Designing a nanobody against spermine synthase

How does a binder grip a surface where oily side chains lie among charged ones? This site on spermine synthase from Verrucomicrobiota spreads leucine, methionine and isoleucine across helices, strands and loops, beside lysines, arginines and acids that are costly to take out of water.

The target sequence, possibly a single domain, is: MKPRILIAESTTPDGAPMSLYEHDGAYSISFRGQELMHSKASASELLLGKMGIETIIKAPQPKVMIGGLGLGFTLRTVLAGLGPEAQVDVVELVPKVVEWNREYLKDLNGALLDDPRVNVIEADVVARIREGEAQSYDAMILDVDNGPTGMVKESNNSLYSHKGLRAVRKHLKPSGRAAFWSAGDDPHFKARMEKVGFRVGHIRAKVHERSKRAAYVIYVADK

The starting nanobody, our first lead, is: EVQLVESGGGVVQPGGSLRLSCAASGFIDEIDILYWYRQAAGIERELIARIGFVDNTSYVDSVKGRFTISRDNSENTMYLQMNSLRAEDTGLYYCAKLEIDIGLTISDIWGQGTLVTVSS

Co-folded model of the target and the binder:
Amino acid sequence: MKPRILIAESTTPDGAPMSLYEHDGAYSISFRGQELMHSKASASELLLGKMGIETIIKAPQPKVMIGGLGLGFTLRTVLAGLGPEAQVDVVELVPKVVEWNREYLKDLNGALLDDPRVNVIEADVVARIREGEAQSYDAMILDVDNGPTGMVKESNNSLYSHKGLRAVRKHLKPSGRAAFWSAGDDPHFKARMEKVGFRVGHIRAKVHERSKRAAYVIYVADK
Amino acid sequence: EVQLVESGGGVVQPGGSLRLSCAASGFIDEIDILYWYRQAAGIERELIARIGFVDNTSYVDSVKGRFTISRDNSENTMYLQMNSLRAEDTGLYYCAKLEIDIGLTISDIWGQGTLVTVSS
């Protein structure tokens, strides 16, 4: 049995440890000693990207924000789905995650960040959305802070709060879409999006390709 | 793979109505993206209507208010209701389904088309 290899480690802006591992051709990111994401559990991130761009695949010059880079699967799907004139802003809080994608994760998803459609922004996505211009994006695809179930009890400034969702809606162009990753069903989050003025749908995603149980939820919120 | 077959085309007078159907040989998932295109003689195909997840729809301006796209996933069928037809609506109407495979390739699956002729 091959050992798991520590490839790199770093800290988040708040000082928490974060590590990148490789094991038998697969990659994982651990946060605070727990696995946050794994390259063999990519189905939900791929689906998130697909659903996020669904309405703009035929658009000539779509503008997309991706909040949270991770292992790059959402970005990979977005780039595969959009034409050469698309603009894709990737907002990632942790600079080392960007570095890891450029240096160590090319074998996984290729040189995604070298794509001329991609603009990498090392920033807090919540702050950027709150302070950004109205009606800037056709789609906003958001996979940050472990989704709404991980952050529901936190601050008024969270992306998933009523205030955060109003900011997302304002930041979208007319007929724009926001797509959110969630670790599970969150009826309060769905209701909150509807109260803000979104038309909301959801689809359950598998933990693994072979799993019959849904473990993740993709929320789609249309302006 | 999945095949699409259009039906419901024909000859109609200006101001009339037609309903086009697009039947899929396979499953249409609620997450699938479905399109109607039309093509007049000598002109490139024009996307005229789209329906996607949560029945998100959009239309080209020339058909807004006159055409309605819909689908019935239990029947694996998409529809285009065409009202207040005009001579410029004459053309070959195609349905299409968009495939995004995990290998990062995007391809459209097309039907063969159904002819709509609007003439007095």

All structures and binding outcomes here come from computation, not measurement. Numbering runs sequentially along each chain, without an antibody scheme. Every substitution is in the binder, whose antigen-binding loops are CDR1, CDR2 and CDR3.

1. In CDR2, Gly52 grazes target Glu54, while Phe53 lies against target Met51, Gly201, His202, Ile203 and Val220 and makes a backbone hydrogen bond to Glu54. Glycine 52 to phenylalanine with phenylalanine 53 to methionine: gain, loss or wash? Prediction: a large loss, so the lead stays. No reliable pose emerges. Crowding at position 52 and removal of the ring at 53 are both plausible causes.

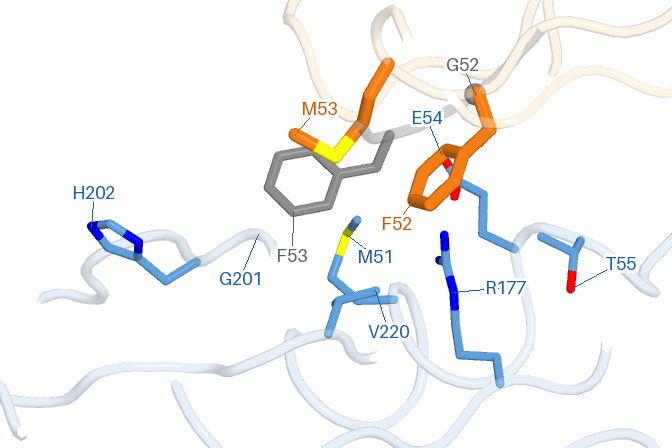
Glycine 52 to phenylalanine and phenylalanine 53 to methionine are overlaid on the earlier pose, with old side chains gray, new ones orange, and target residues including Met51, Glu54 and Val220 blue. Throughout, dashed lines are the polar contacts of just the one model drawn; the text follows the consensus of the predictions, so the two can differ.

2. Ile33 in CDR1 rests on target Glu54, and Leu104 in CDR3 just reaches target Ala80. How do isoleucine 33 to glutamate and leucine 104 to isoleucine affect affinity? Prediction: affinity falls sharply, and neither is kept. The binder cannot be placed with confidence. Repulsion between the glutamates is a reasonable guess, though that substitution is not tested alone.

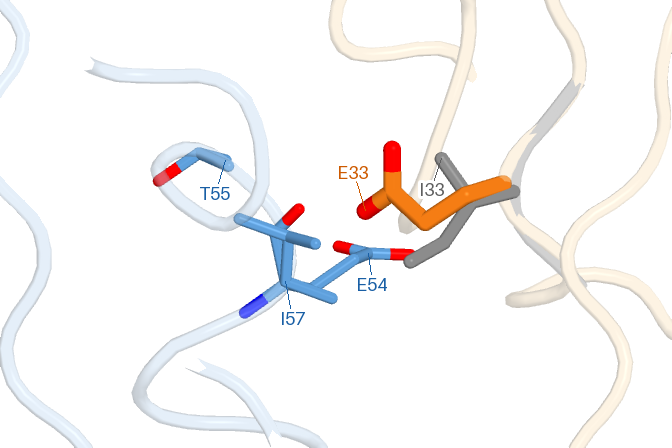
Isoleucine 33 to glutamate is overlaid on the earlier pose beside target Glu54, Thr55 and Ile57.

3. Beside Ile33's contact with target Glu54, Arg50 of CDR2 leans on target Thr55. Would isoleucine 33 to asparagine with arginine 50 to tyrosine give us a better binder? Prediction: no, a much worse one, and the lead stands. There is no trustworthy pose to inspect, and either substitution could disturb the fit along this stretch.

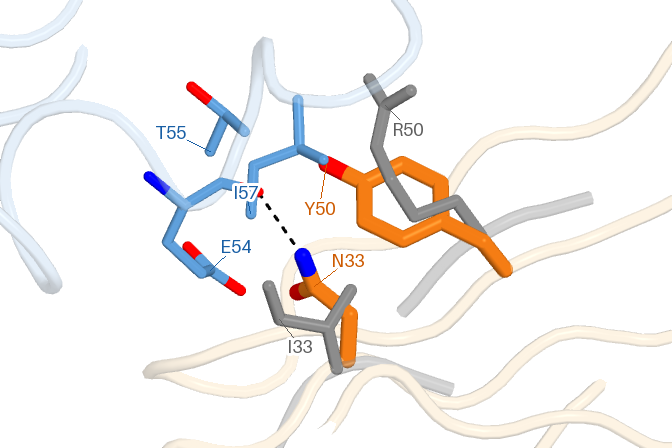
Isoleucine 33 to asparagine and arginine 50 to tyrosine appear with target Glu54, Thr55 and Ile57.

4. Glu30 in CDR1 only brushes target Ile203. Is glutamate 30 to phenylalanine an improvement on the current lead? Prediction: no, a long step backward, so Glu30 stays. No convincing complex forms in the model, and so faint an original contact does not explain why.

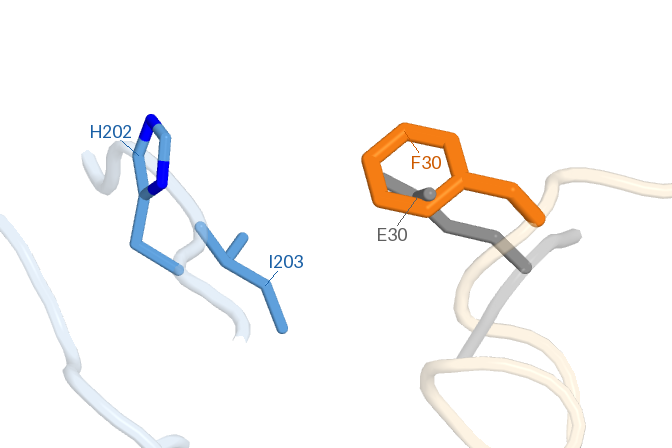
Glutamate 30 to phenylalanine appears with target His202 and Ile203.

5. Ile100 in CDR3 sits against target Lys50 and Ile57. Does isoleucine 100 to leucine tighten or loosen the complex? Prediction: it tightens the complex, and this design becomes the lead. Leu100 keeps Lys50 but leaves Ile57, and binder Val54 loses its contact with target Gly201. Those losses do not explain the gain; perhaps branching farther from the backbone suits the loop.

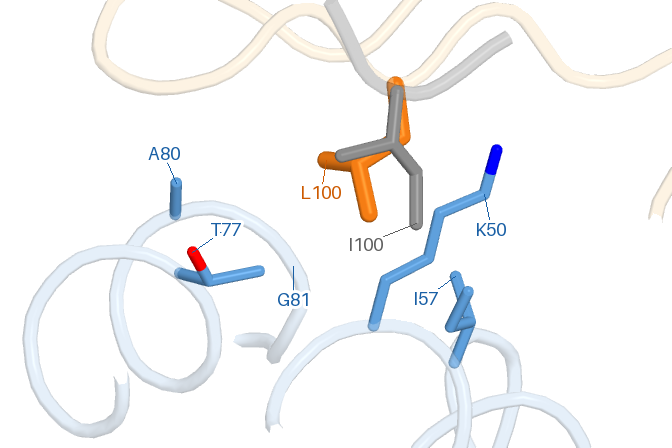
Isoleucine 100 to leucine is shown among target Lys50, Ile57, Thr77, Ala80 and Gly81.

6. Ile106 in CDR3 covers Ala80 and Gly81 on a target helix. Isoleucine 106 to valine: gain, loss or wash? Prediction: a wash, so the lead is unchanged. The shorter valine holds only Gly81, suggesting that contact with Ala80 from here adds little.

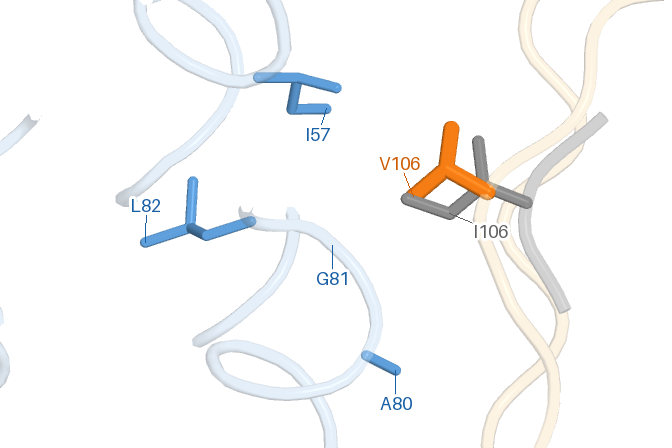
Isoleucine 106 to valine is shown near target Ile57, Ala80 and Gly81.

7. Phe53 spans target Met51 and the strand patch around Ile203, while Ile102 in CDR3 touches target Leu46. What do phenylalanine 53 to methionine and isoleucine 102 to tryptophan do to affinity? Prediction: affinity decreases, and both are dropped. Trp102 adds target Leu47, Lys50 and Thr77, plus a backbone hydrogen bond to Arg76. Met53 settles against target Glu54 but loses Gly201 and His202. Elsewhere, binder Glu30 gains target Ile203 and binder Ile106 leaves target Ala80. Losing the flat ring at 53 may outweigh the additions.

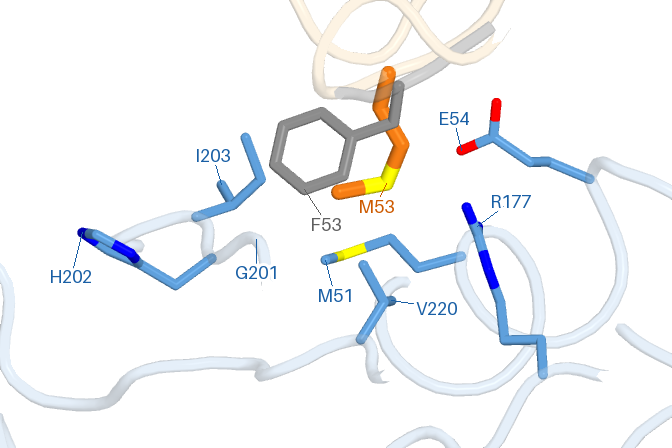
Phenylalanine 53 to methionine appears with target Met51, Glu54, Gly201, His202 and Ile203.

8. Ile33 still rests on target Glu54. Would isoleucine 33 to methionine give us a better binder? Prediction: no, an equivalent one, so isoleucine remains. Met33 touches both Glu54 and target Thr55, whose backbone gains a hydrogen bond from binder Arg50. The cost of ordering a flexible methionine may cancel these gains.

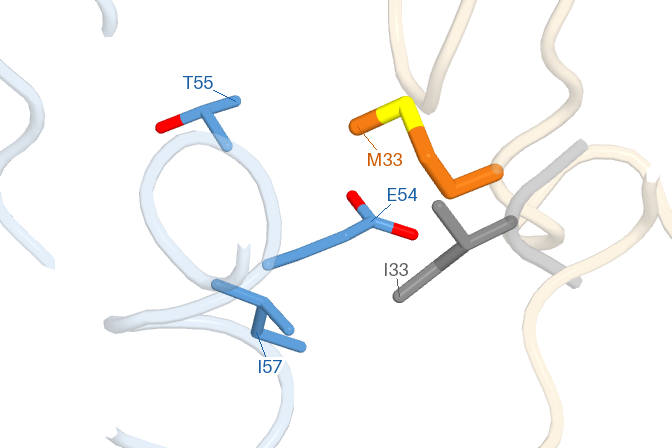
Isoleucine 33 to methionine is drawn beside target Glu54, Thr55 and Ile57.

9. Arg50 lies against Thr55 in a target loop. Is arginine 50 to threonine an improvement on the current lead? Prediction: no, a major step backward, and arginine stays. The pose becomes uncertain, as it does in the design containing Tyr50. Arginine's reach, or its positive charge near target Glu54, probably matters.

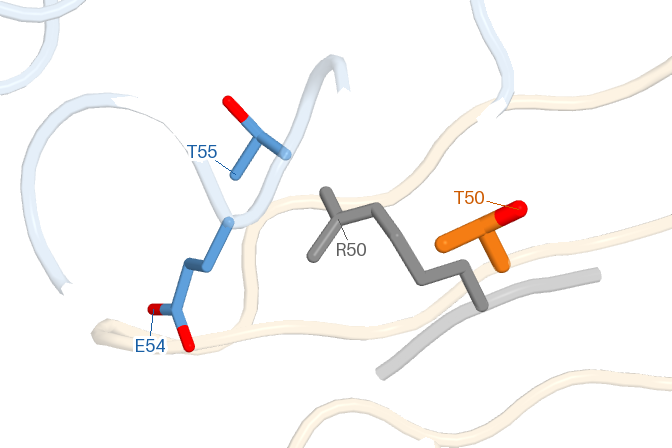
Arginine 50 to threonine is drawn with target Glu54 and Thr55.

10. Tyr35 in CDR1 presses on target Lys58, and Ile106 on target Ala80 and Gly81. Do tyrosine 35 to glutamate and isoleucine 106 to leucine tighten or loosen the complex? Prediction: they loosen it, and the lead holds. Glu35 scarcely reaches Lys58, Leu106 shifts to target Ile57, and binder Asn56 meets target Thr55. An opposite charge may be a poor replacement for a ring against lysine's carbon chain, although the leucine could share the blame.

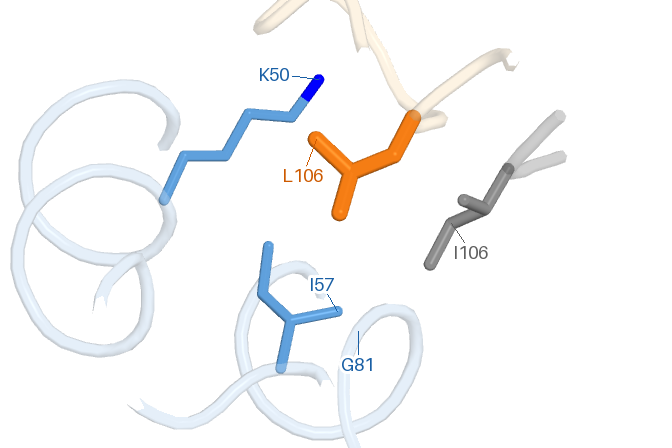
Isoleucine 106 to leucine appears near target Lys50, Ile57 and Gly81, with the old binder overlaid on the new pose.

11. In CDR3, Ile102 touches target Leu46, while Thr105 has no lasting target contact. How do isoleucine 102 to leucine and threonine 105 to glycine affect affinity? Prediction: affinity increases, and both enter the lead. Leu102 adds target Arg76 and Thr77, and Gly105 skims target Ala80. Binder Leu100 gains target Gly81, while binder Ile106 trades target Ala80 for Ile57. Glycine's freedom may help leucine settle against the helices, but we cannot divide the credit.

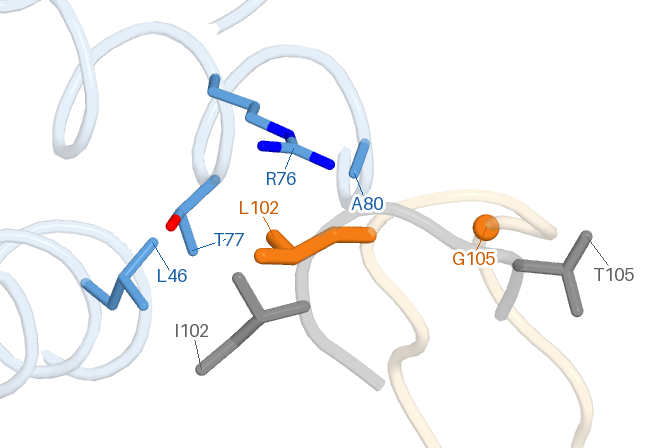
Isoleucine 102 to leucine and threonine 105 to glycine appear with target Leu46, Arg76, Thr77 and Ala80.

12. Ile31 in CDR1 bridges target Met51 and Ile203, and Gly105 lightly meets target Ala80. Would isoleucine 31 to valine with glycine 105 to alanine give us a better binder? Prediction: no, a worse one, so neither is kept. Val31 retains both partners, but Ala105 has no stable contact. Binder Leu100 loses target Gly81, and binder Leu102 loses target Arg76 and Thr77. This fits a role for glycine in seating CDR3, though the smaller valine may also cost something.

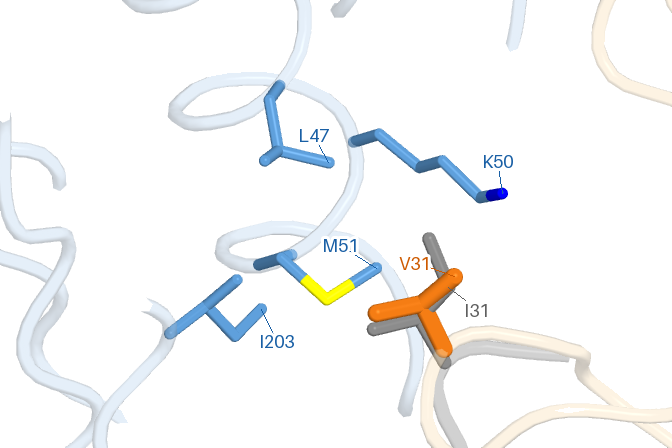
Isoleucine 31 to valine is shown among target Leu47, Lys50, Met51 and Ile203.

13. Ile33's partner remains target Glu54. Is isoleucine 33 to tryptophan an improvement on the current lead? Prediction: no, roughly equal, and the lead stays. Trp33 adds target Lys50, Ile53 and Ile57, and binder Tyr37 gains a hydrogen bond to target Lys58. However, binder Asp108 loses its salt bridge to that lysine, and binder Leu98 and Leu100 leave target Ile57 and Gly81, respectively. The gains and losses appear to balance.

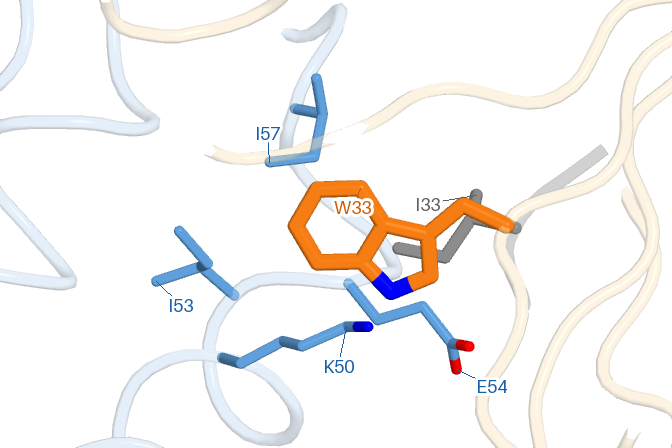
Isoleucine 33 to tryptophan is shown with target Lys50, Ile53, Glu54 and Ile57.

14. Val54 in CDR2 makes a backbone hydrogen bond to target Arg199, and Ile106 contacts target Ile57 and Gly81. Do valine 54 to methionine and isoleucine 106 to threonine tighten or loosen the complex? Prediction: they tighten it, and both are carried forward. Met54 keeps the bond and stretches across target Arg199, Val200, Gly201, Val220 and Asp222. Thr106 retains only Gly81, which binder Leu100 releases. Fuller coverage of the strands is a likely reason, although methionine is not tested alone.

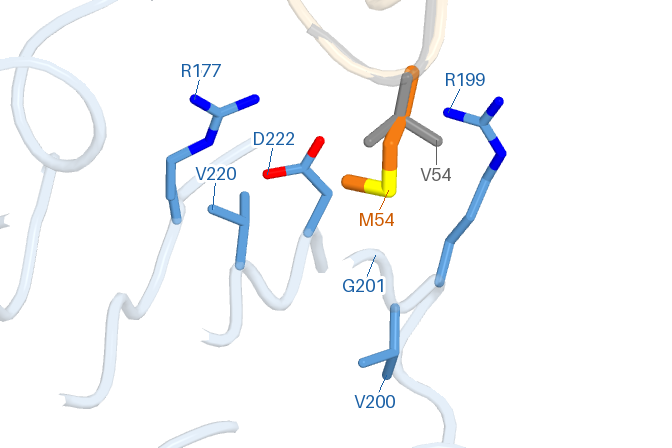
Valine 54 to methionine appears with target Arg199, Val200, Gly201, Val220 and Asp222.

15. Phe53 covers target Met51, Gly201, His202, Ile203 and Val220. Phenylalanine 53 to isoleucine: gain, loss or wash? Prediction: a loss, so phenylalanine stays. Like methionine here, isoleucine presses on target Glu54 and keeps the backbone bond, but misses Gly201 and His202. Binder Met54 loses its bond to target Arg199 and its contact with Asp222, and binder Leu100 leaves target Lys50. New contacts, including a salt bridge from binder Arg50 to Glu54, apparently cannot replace the ring's fit on the strand.

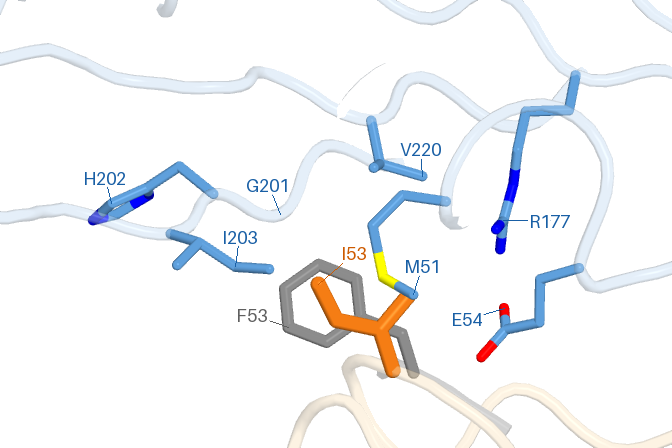
Phenylalanine 53 to isoleucine is drawn among target Met51, Glu54, Gly201, His202 and Val220.

The best design overall is design 14, with a confidently modelled interface and far better predicted binding than the start. It carries isoleucine 100 to leucine, isoleucine 102 to leucine, threonine 105 to glycine, valine 54 to methionine and isoleucine 106 to threonine.

Its sequence is: EVQLVESGGGVVQPGGSLRLSCAASGFIDEIDILYWYRQAAGIERELIARIGFMDNTSYVDSVKGRFTISRDNSENTMYLQMNSLRAEDTGLYYCAKLELDLGLGTSDIWGQGTLVTVSS

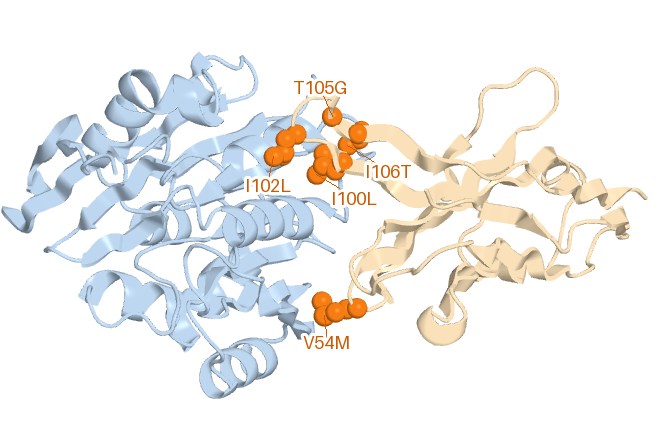
The whole final complex shows the target in pale blue and the binder in pale orange, with side chains that differ from the start as orange spheres.

So what does this target want? On its strands, the predictions favor an aromatic ring at binder position 53 and probably a long, nonpolar side chain at 54, with Ile31 nearby. Against its helices, they favor leucines at binder positions 100 and 102, accompanied by glycine at 105, while 106 can be smaller than isoleucine. Binder Arg50 is best kept beside target Thr55, and target Lys58 is held in the model by binder Tyr35, Tyr37, Leu47 and Asp108.

The predictions argue against removing the ring at binder position 53, shortening Arg50 to threonine or placing phenylalanine at 30. Less certainly, because these come paired with other substitutions, they disfavor bulk at 52, glutamate at 35, and glutamate or asparagine at 33, where larger nonpolar residues are tolerated without benefit. Throughout, they seem to favor side chains that let the loops settle together over those that merely touch more of the target.